# Designing a minibinder for Gallibacterium single-stranded DNA-binding protein

Target, single-stranded DNA-binding protein from Gallibacterium: MAGINKVIIVGNIGNIDVKIFQNGSIANLSVATSENWVDKETQQKKERTEWHRVIFYGRLAEIVQQYLQRGAKIYVEGKLRTRSYESQGVTHYITEIIGEQLQMLSSKGQTAATTDKQAATNIPTDDCPPFPV

Starting binder: DSFLDKLSGFEDYIMEEAHSVSALKNPAEDLVYYVLYDRISREQYEEAMASLDRLERRAIRKFGDPEGVRRVIAEAKRRLKEEYEARLRQ

The two are predicted to dock like this:
Amino acid sequence: MAGINKVIIVGNIGNIDVKIFQNGSIANLSVATSENWVDKETQQKKERTEWHRVIFYGRLAEIVQQYLQRGAKIYVEGKLRTRSYESQGVTHYITEIIGEQLQMLSSKGQTAATTDKQAATNIPTDDCPPFPV
Amino acid sequence: DSFLDKLSGFEDYIMEEAHSVSALKNPAEDLVYYVLYDRISREQYEEAMASLDRLERRAIRKFGDPEGVRRVIAEAKRRLKEEYEARLRQ
């Protein structure tokens, strides 16, 4: 079976849901990536935001729990996984990034409180559907 | 704090979260990725396979659908084998 399944994103955390059980955890995140450009016709700045669902297991989930919060900027490498679930008789599909590497990029989290505060309050509302339990 | 303690904790988590056979599918897959996020030994791989066998038995007791449960667990085992073998090639 040949092929490449690789995802690399840099973005800001929206929601974090960490499920903790004895001796382990799983972290579900939403991560926003944005594209910016200038509309050639109007000369106005434009922005498009895409929300990604990222799952971390094991030690990476512990790092999320211990060190990361809404608004933090992160680098993620991983692969895509699409799963299904049923809700009210309807089959739903959701595509997730299984996180394999994580780097924290918010080096100014505490010292940039006004900047992080602005970034956290300016993070678009996470409109990804919730996961079923 | 051993690998077996990790598996036992995850098994309990899965059984708490799954309220039907169909709802068992994704948590069982989560176990596969949870145990393989780091490189593991062959013995640990076999312990993970045994963990899925224990989950199968528990789920059959809880839900009473042996054929459905076996199908779900077989898919998780297939994924565990594929992911483990892929990591050996790295």

All structures and outcomes described here are computed predictions, not experimental measurements.

## E17R and D30Y

Binder E17, in helix 1, grazes target K19 and V133. D30, in helix 2, hydrogen-bonds to target Y57 and forms salt bridges with R81 and R83. Given both swaps, the variant is expected to bind far more weakly than the starting design, which remains the incumbent. No reliable pose emerges. Removing an acid beside two arginines is a plausible cause, although E17R may contribute.

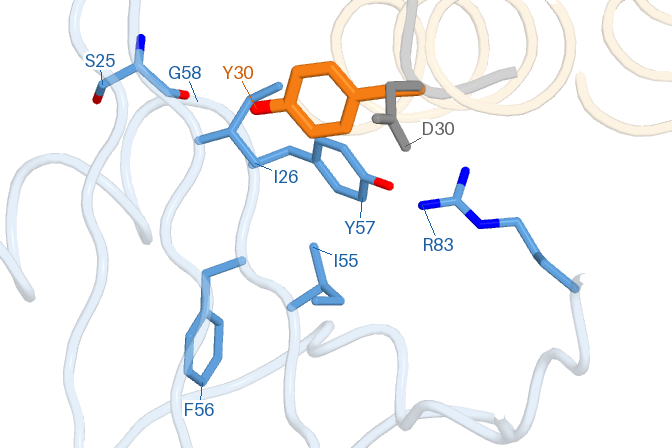
D30Y overlaid on the earlier pose, with the old side chain gray, the new one orange, and target residues including Y57 and R83 blue. These views use one predicted model apiece and draw its polar contacts as dashes; only those that persist from model to model count as bonds in the text.

## N26I and D30R

Binder N26, in helix 2, lies against target R83 and makes backbone hydrogen bonds with R83 and S84, while D30 pairs with the arginines. Swapping in isoleucine and arginine is predicted to leave a much weaker binder, with no dependable placement. R30 probably repels the target's arginines, and I26 cannot hydrogen-bond through its side chain.

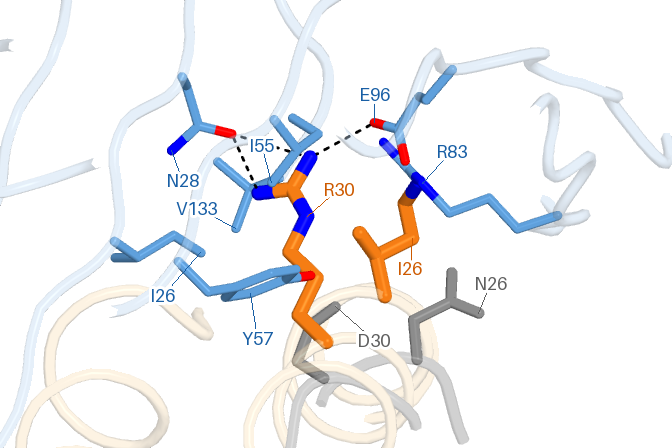
D30R and N26I, with target I26, Y57 and R83.

## P27L and R79L

Neither binder P27 (helix 2) nor R79 (helix 4) touches the target consistently. As modeled, the two leucines appear to enhance binding, and the variant becomes the incumbent. Neither makes a steady contact here. Binder D30 gains packing on target I26, while Y13 loses it and K25 loses its hydrogen bond to target S84. Replacing proline may stabilize the helix, or removing arginine may suit a basic surface, but the swaps are not tested separately.

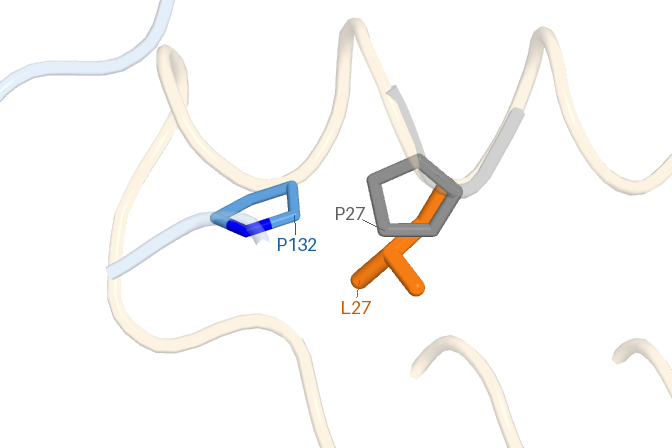
P27L, with target P132.

## F10M and Y34N

Binder F10, in helix 1, rests on target F21 and I26. Y34, in helix 2, covers target F21, G24 and G58 and hydrogen-bonds to the N23 backbone. With these swaps, expected binding falls short of the incumbent's. M10 keeps only F21; N34 touches Y57 and hydrogen-bonds to the S25 and G58 backbones. Binder E29 also loses its salt bridge to target R83. The new polar contacts apparently cannot offset the combined losses.

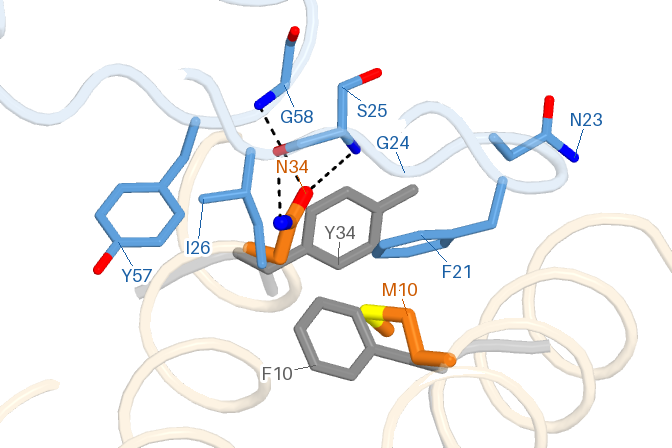
Y34N and F10M, with target F21, G24, I26 and G58.

## Y37F

Binder Y37, in helix 2, hydrogen-bonds to target R59 and leans on R59 and L60. Swapping in phenylalanine is predicted to give an about equally good binder, and the incumbent stays. F37 retains the packing and adds Y57, suggesting that the hydroxyl contributes little.

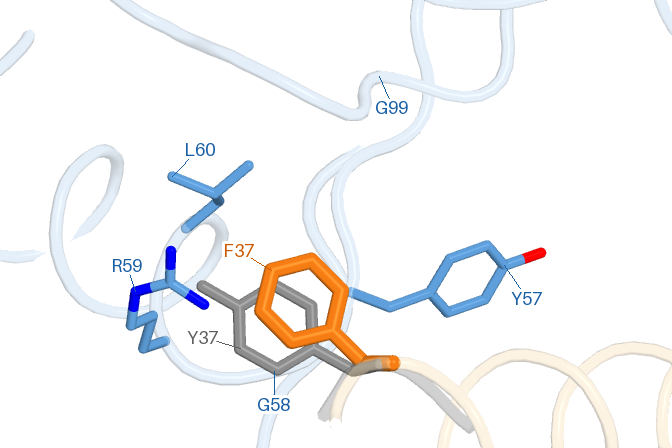
Y37F, with target Y57, R59 and L60.

## Y37S

Serine now replaces the same tyrosine beside target R59 and L60. The modeled swap appears to enhance binding greatly and is carried forward. S37 touches only target Y57, and binder Y34 loses contact with target F21. The contacts alone do not explain the gain; possibly a rigid ring at 37 hinders the seating of helix 2.

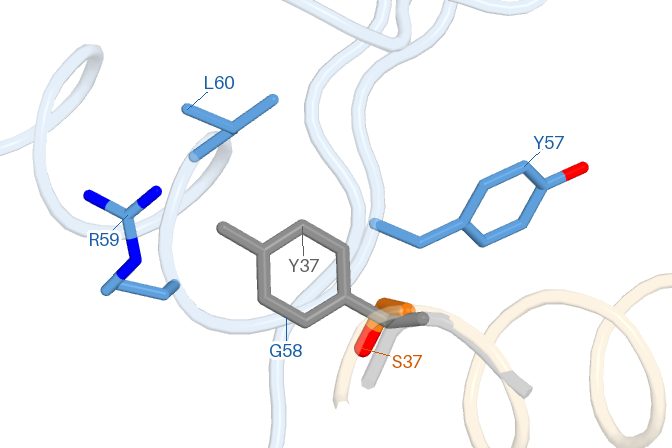
Y37S, with target Y57, R59 and L60.

## D5N

Binder D5, in helix 1, only brushes target Q22 and N23. Given asparagine, the variant is expected to roughly equal the incumbent in binding and is not retained. N5 is just as peripheral, so charge here seems unimportant.

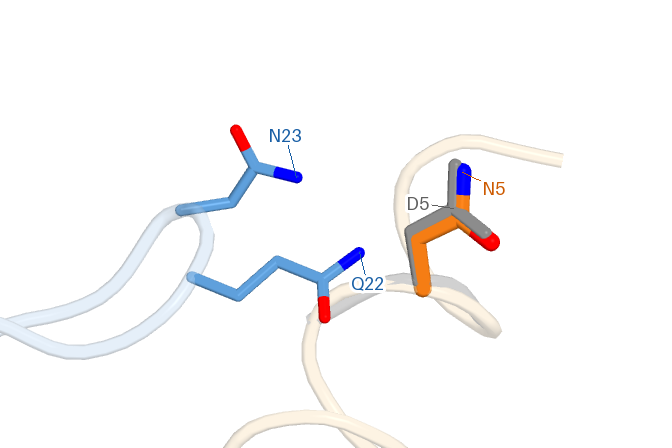
D5N, with target Q22 and N23.

## Y13L and A23G

Binder Y13, in helix 1, sits against target F21; A23, in helix 2, has no lasting target contact. Swapping in leucine and glycine leaves a weaker predicted binder. L13 still meets F21, and binder Y34 regains it. Lost aromatic packing or a helix loosened by glycine could be responsible.

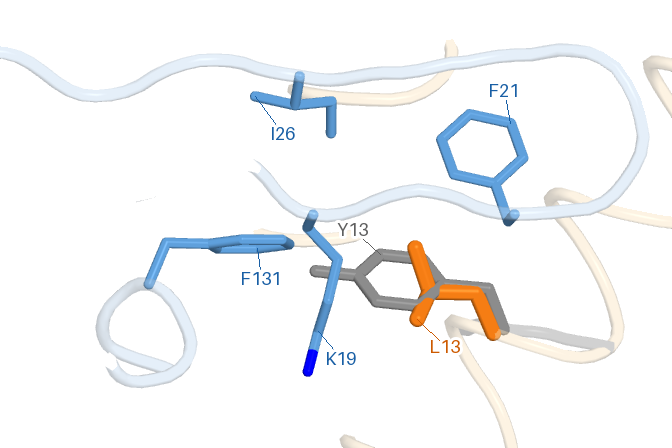
Y13L, with target K19, F21 and I26.

## L27Y and Y34R

In the incumbent, binder L27 touches target V133, while Y34 covers G24 and G58 and bonds to the N23 backbone. In the model, the swaps appear to impair binding severely, and no convincing pose is found. Arginine may fit poorly on the glycine patch, or tyrosine may crowd position 27.

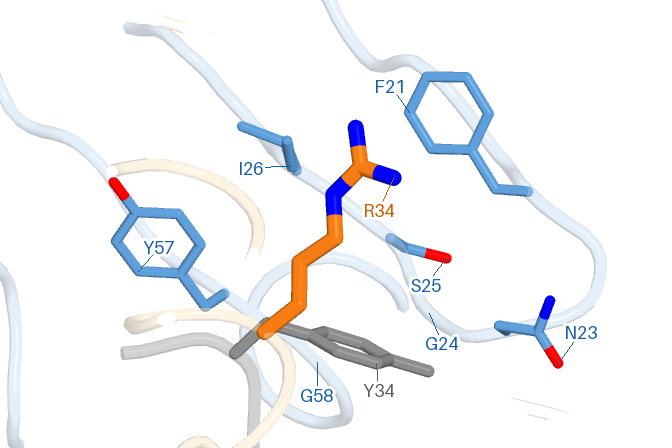
Y34R, with target N23, G24 and G58.

## Y34F and S37M

Binder Y34 contacts target N23, G24 and G58, and S37 touches Y57. Given these swaps, expected binding about matches the incumbent's, which stays in place. F34 loses the hydrogen bond but keeps both glycines and adds Y57; M37 reaches Y57 and L60. Binder D30 gains a salt bridge to target R81, while binder R87 approaches the like-charged target K79. Unless the effects cancel, a ring suffices at 34 and a flexible chain fits at 37.

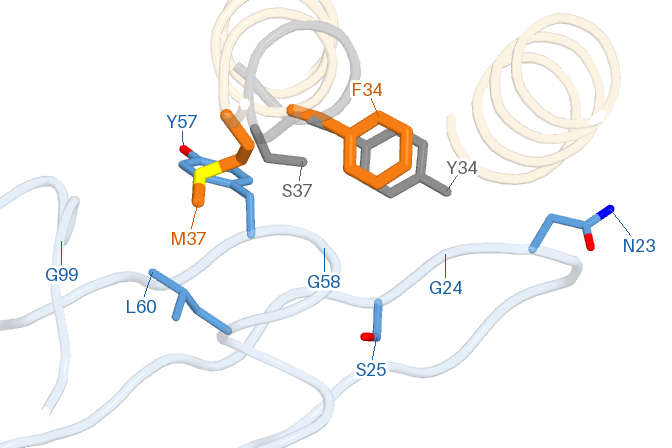
Y34F and S37M, with target G24, Y57, G58 and L60.

## K6R and E17L

In helix 1, binder K6 rests on target N23 and E17 skims V133. Swapping in arginine and leucine is predicted to leave a weaker binder. Both preserve the old contacts, but binder E29 loses its packing on target R81 and its salt bridge to R83, while D30 trades I26 packing for a salt bridge to R81. The cost may be indirect, arising from this rearrangement or the lost negative charge.

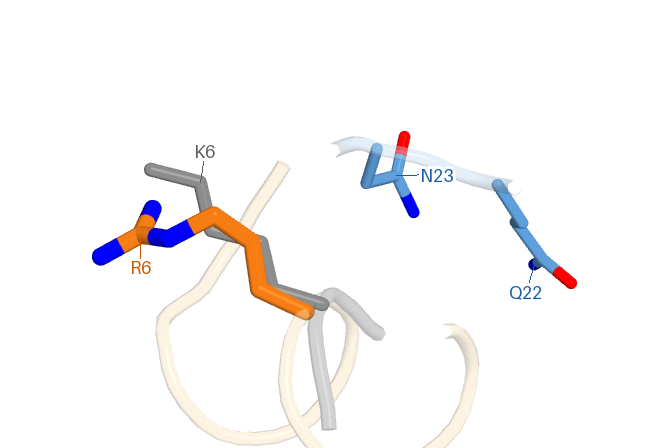
K6R, with target Q22 and N23.

## K6V and Y33D

Binder K6 touches target N23, and Y33, in helix 2, lies across target Y57 and I98. The modeled pair appears to impair binding. V6 keeps N23, and D33 keeps Y57 and forms a salt bridge with R81, but loses I98. The binder's Y34 hydrogen bond to target N23 and E83 salt bridge to target K79 also disappear. An extra charge pair may be poor compensation for hydrophobic cover, though K6V could share the cost.

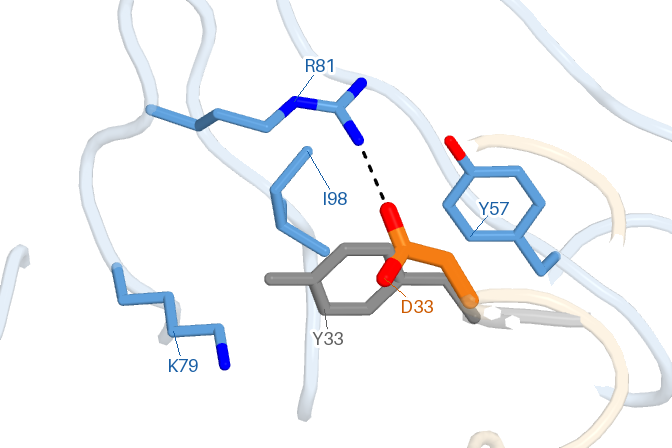
Y33D, with target Y57, R81 and I98.

## L80F

Binder L80, in helix 4, makes no persistent target contact. Given phenylalanine, the variant is expected to bind about as well as the incumbent and is not adopted. F80 also stays clear of the target, which likely explains the indifference.

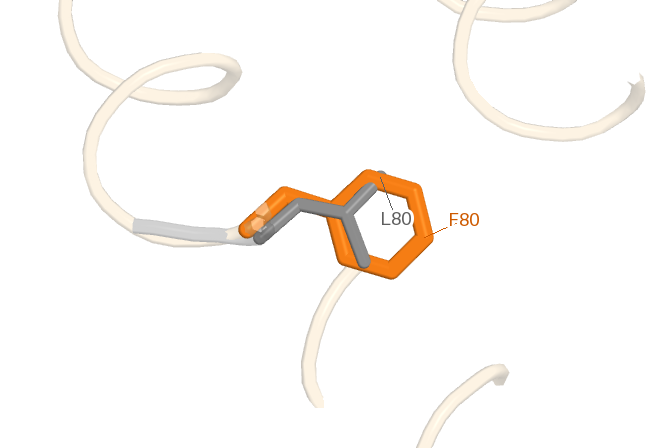
L80F, with no target residue close enough to draw.

## F10L

Binder F10 spans target F21 and I26. Swapping in leucine leaves predicted binding about the same, and the incumbent stands. L10 touches only F21, which binder Y34 also regains. An aliphatic side chain thus seems adequate, hinting that Y34N caused the earlier decline alongside F10M.

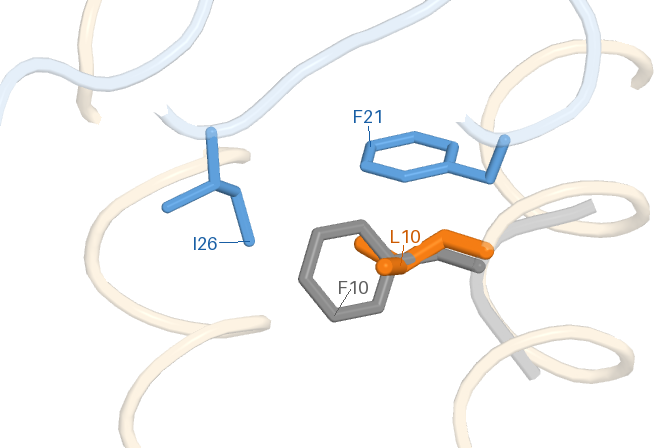
F10L, with target F21 and I26.

## S22D and Y33F

Binder S22, in helix 2, scarcely reaches target E86, and Y33 covers Y57 and I98. As modeled, the swaps appear to leave binding essentially unaffected, and neither is kept. D22 hydrogen-bonds to the E86 backbone, F33 adds R81 to the existing packing, and binder K25 bonds to target S84. The ring at 33 probably matters more than its hydroxyl, and the added contacts bring no evident net benefit.

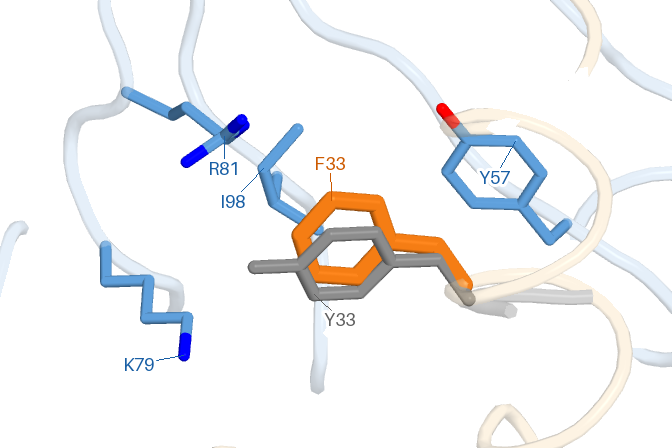
Y33F, with target Y57, R81 and I98.

## D30W and E83Y

Binder D30 touches target I26, hydrogen-bonds to Y57 and pairs with R83. Binder E83, in helix 4, pairs with target K79. Given both aromatic replacements, expected binding falls far short of the incumbent's, and no credible pose remains. Two salt-bridging acids are removed, and tryptophan may be too large for position 30.

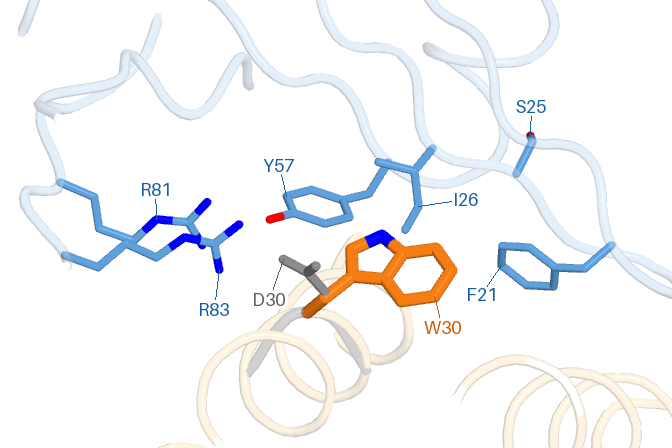
D30W overlaid on the earlier pose, with target Y57, R81 and R83.

## The final design and the target's preferences

The best design carries P27L, Y37S and R79L and is predicted to bind far better than the starting design.

Final binder: DSFLDKLSGFEDYIMEEAHSVSALKNLAEDLVYYVLSDRISREQYEEAMASLDRLERRAIRKFGDPEGVRRVIAEAKRLLKEEYEARLRQ

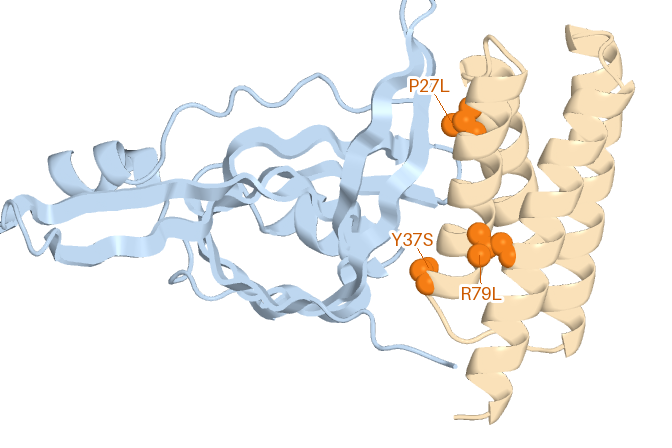
The final complex, with the target pale blue, the binder pale orange and the changed side chains as orange spheres.

The predictions favor an interface centered on binder helix 2, with acids E29 and D30 facing target R81 and R83, N26 bonding to the neighboring backbone, and binder E83 opposite target K79. Every variant replacing D30 loses a reliable pose, although each also carries a second swap.

They also favor tyrosine or phenylalanine at binder position 33, over target Y57 and I98, and at 34, over target G24 and G58. Target F21 suits phenylalanine or leucine at binder position 10, with Y13 best retained. Serine at 37 gives the clearest single predicted gain, and methionine there appears tolerable alongside Y34F. The leucines at 27 and 79 are supported as a pair.

The predictions argue against aromatic rings at 37, bulky or positive residues at 30, and replacing the rings at 33 and 34 with charged or small polar side chains, even when these form new bonds to the target.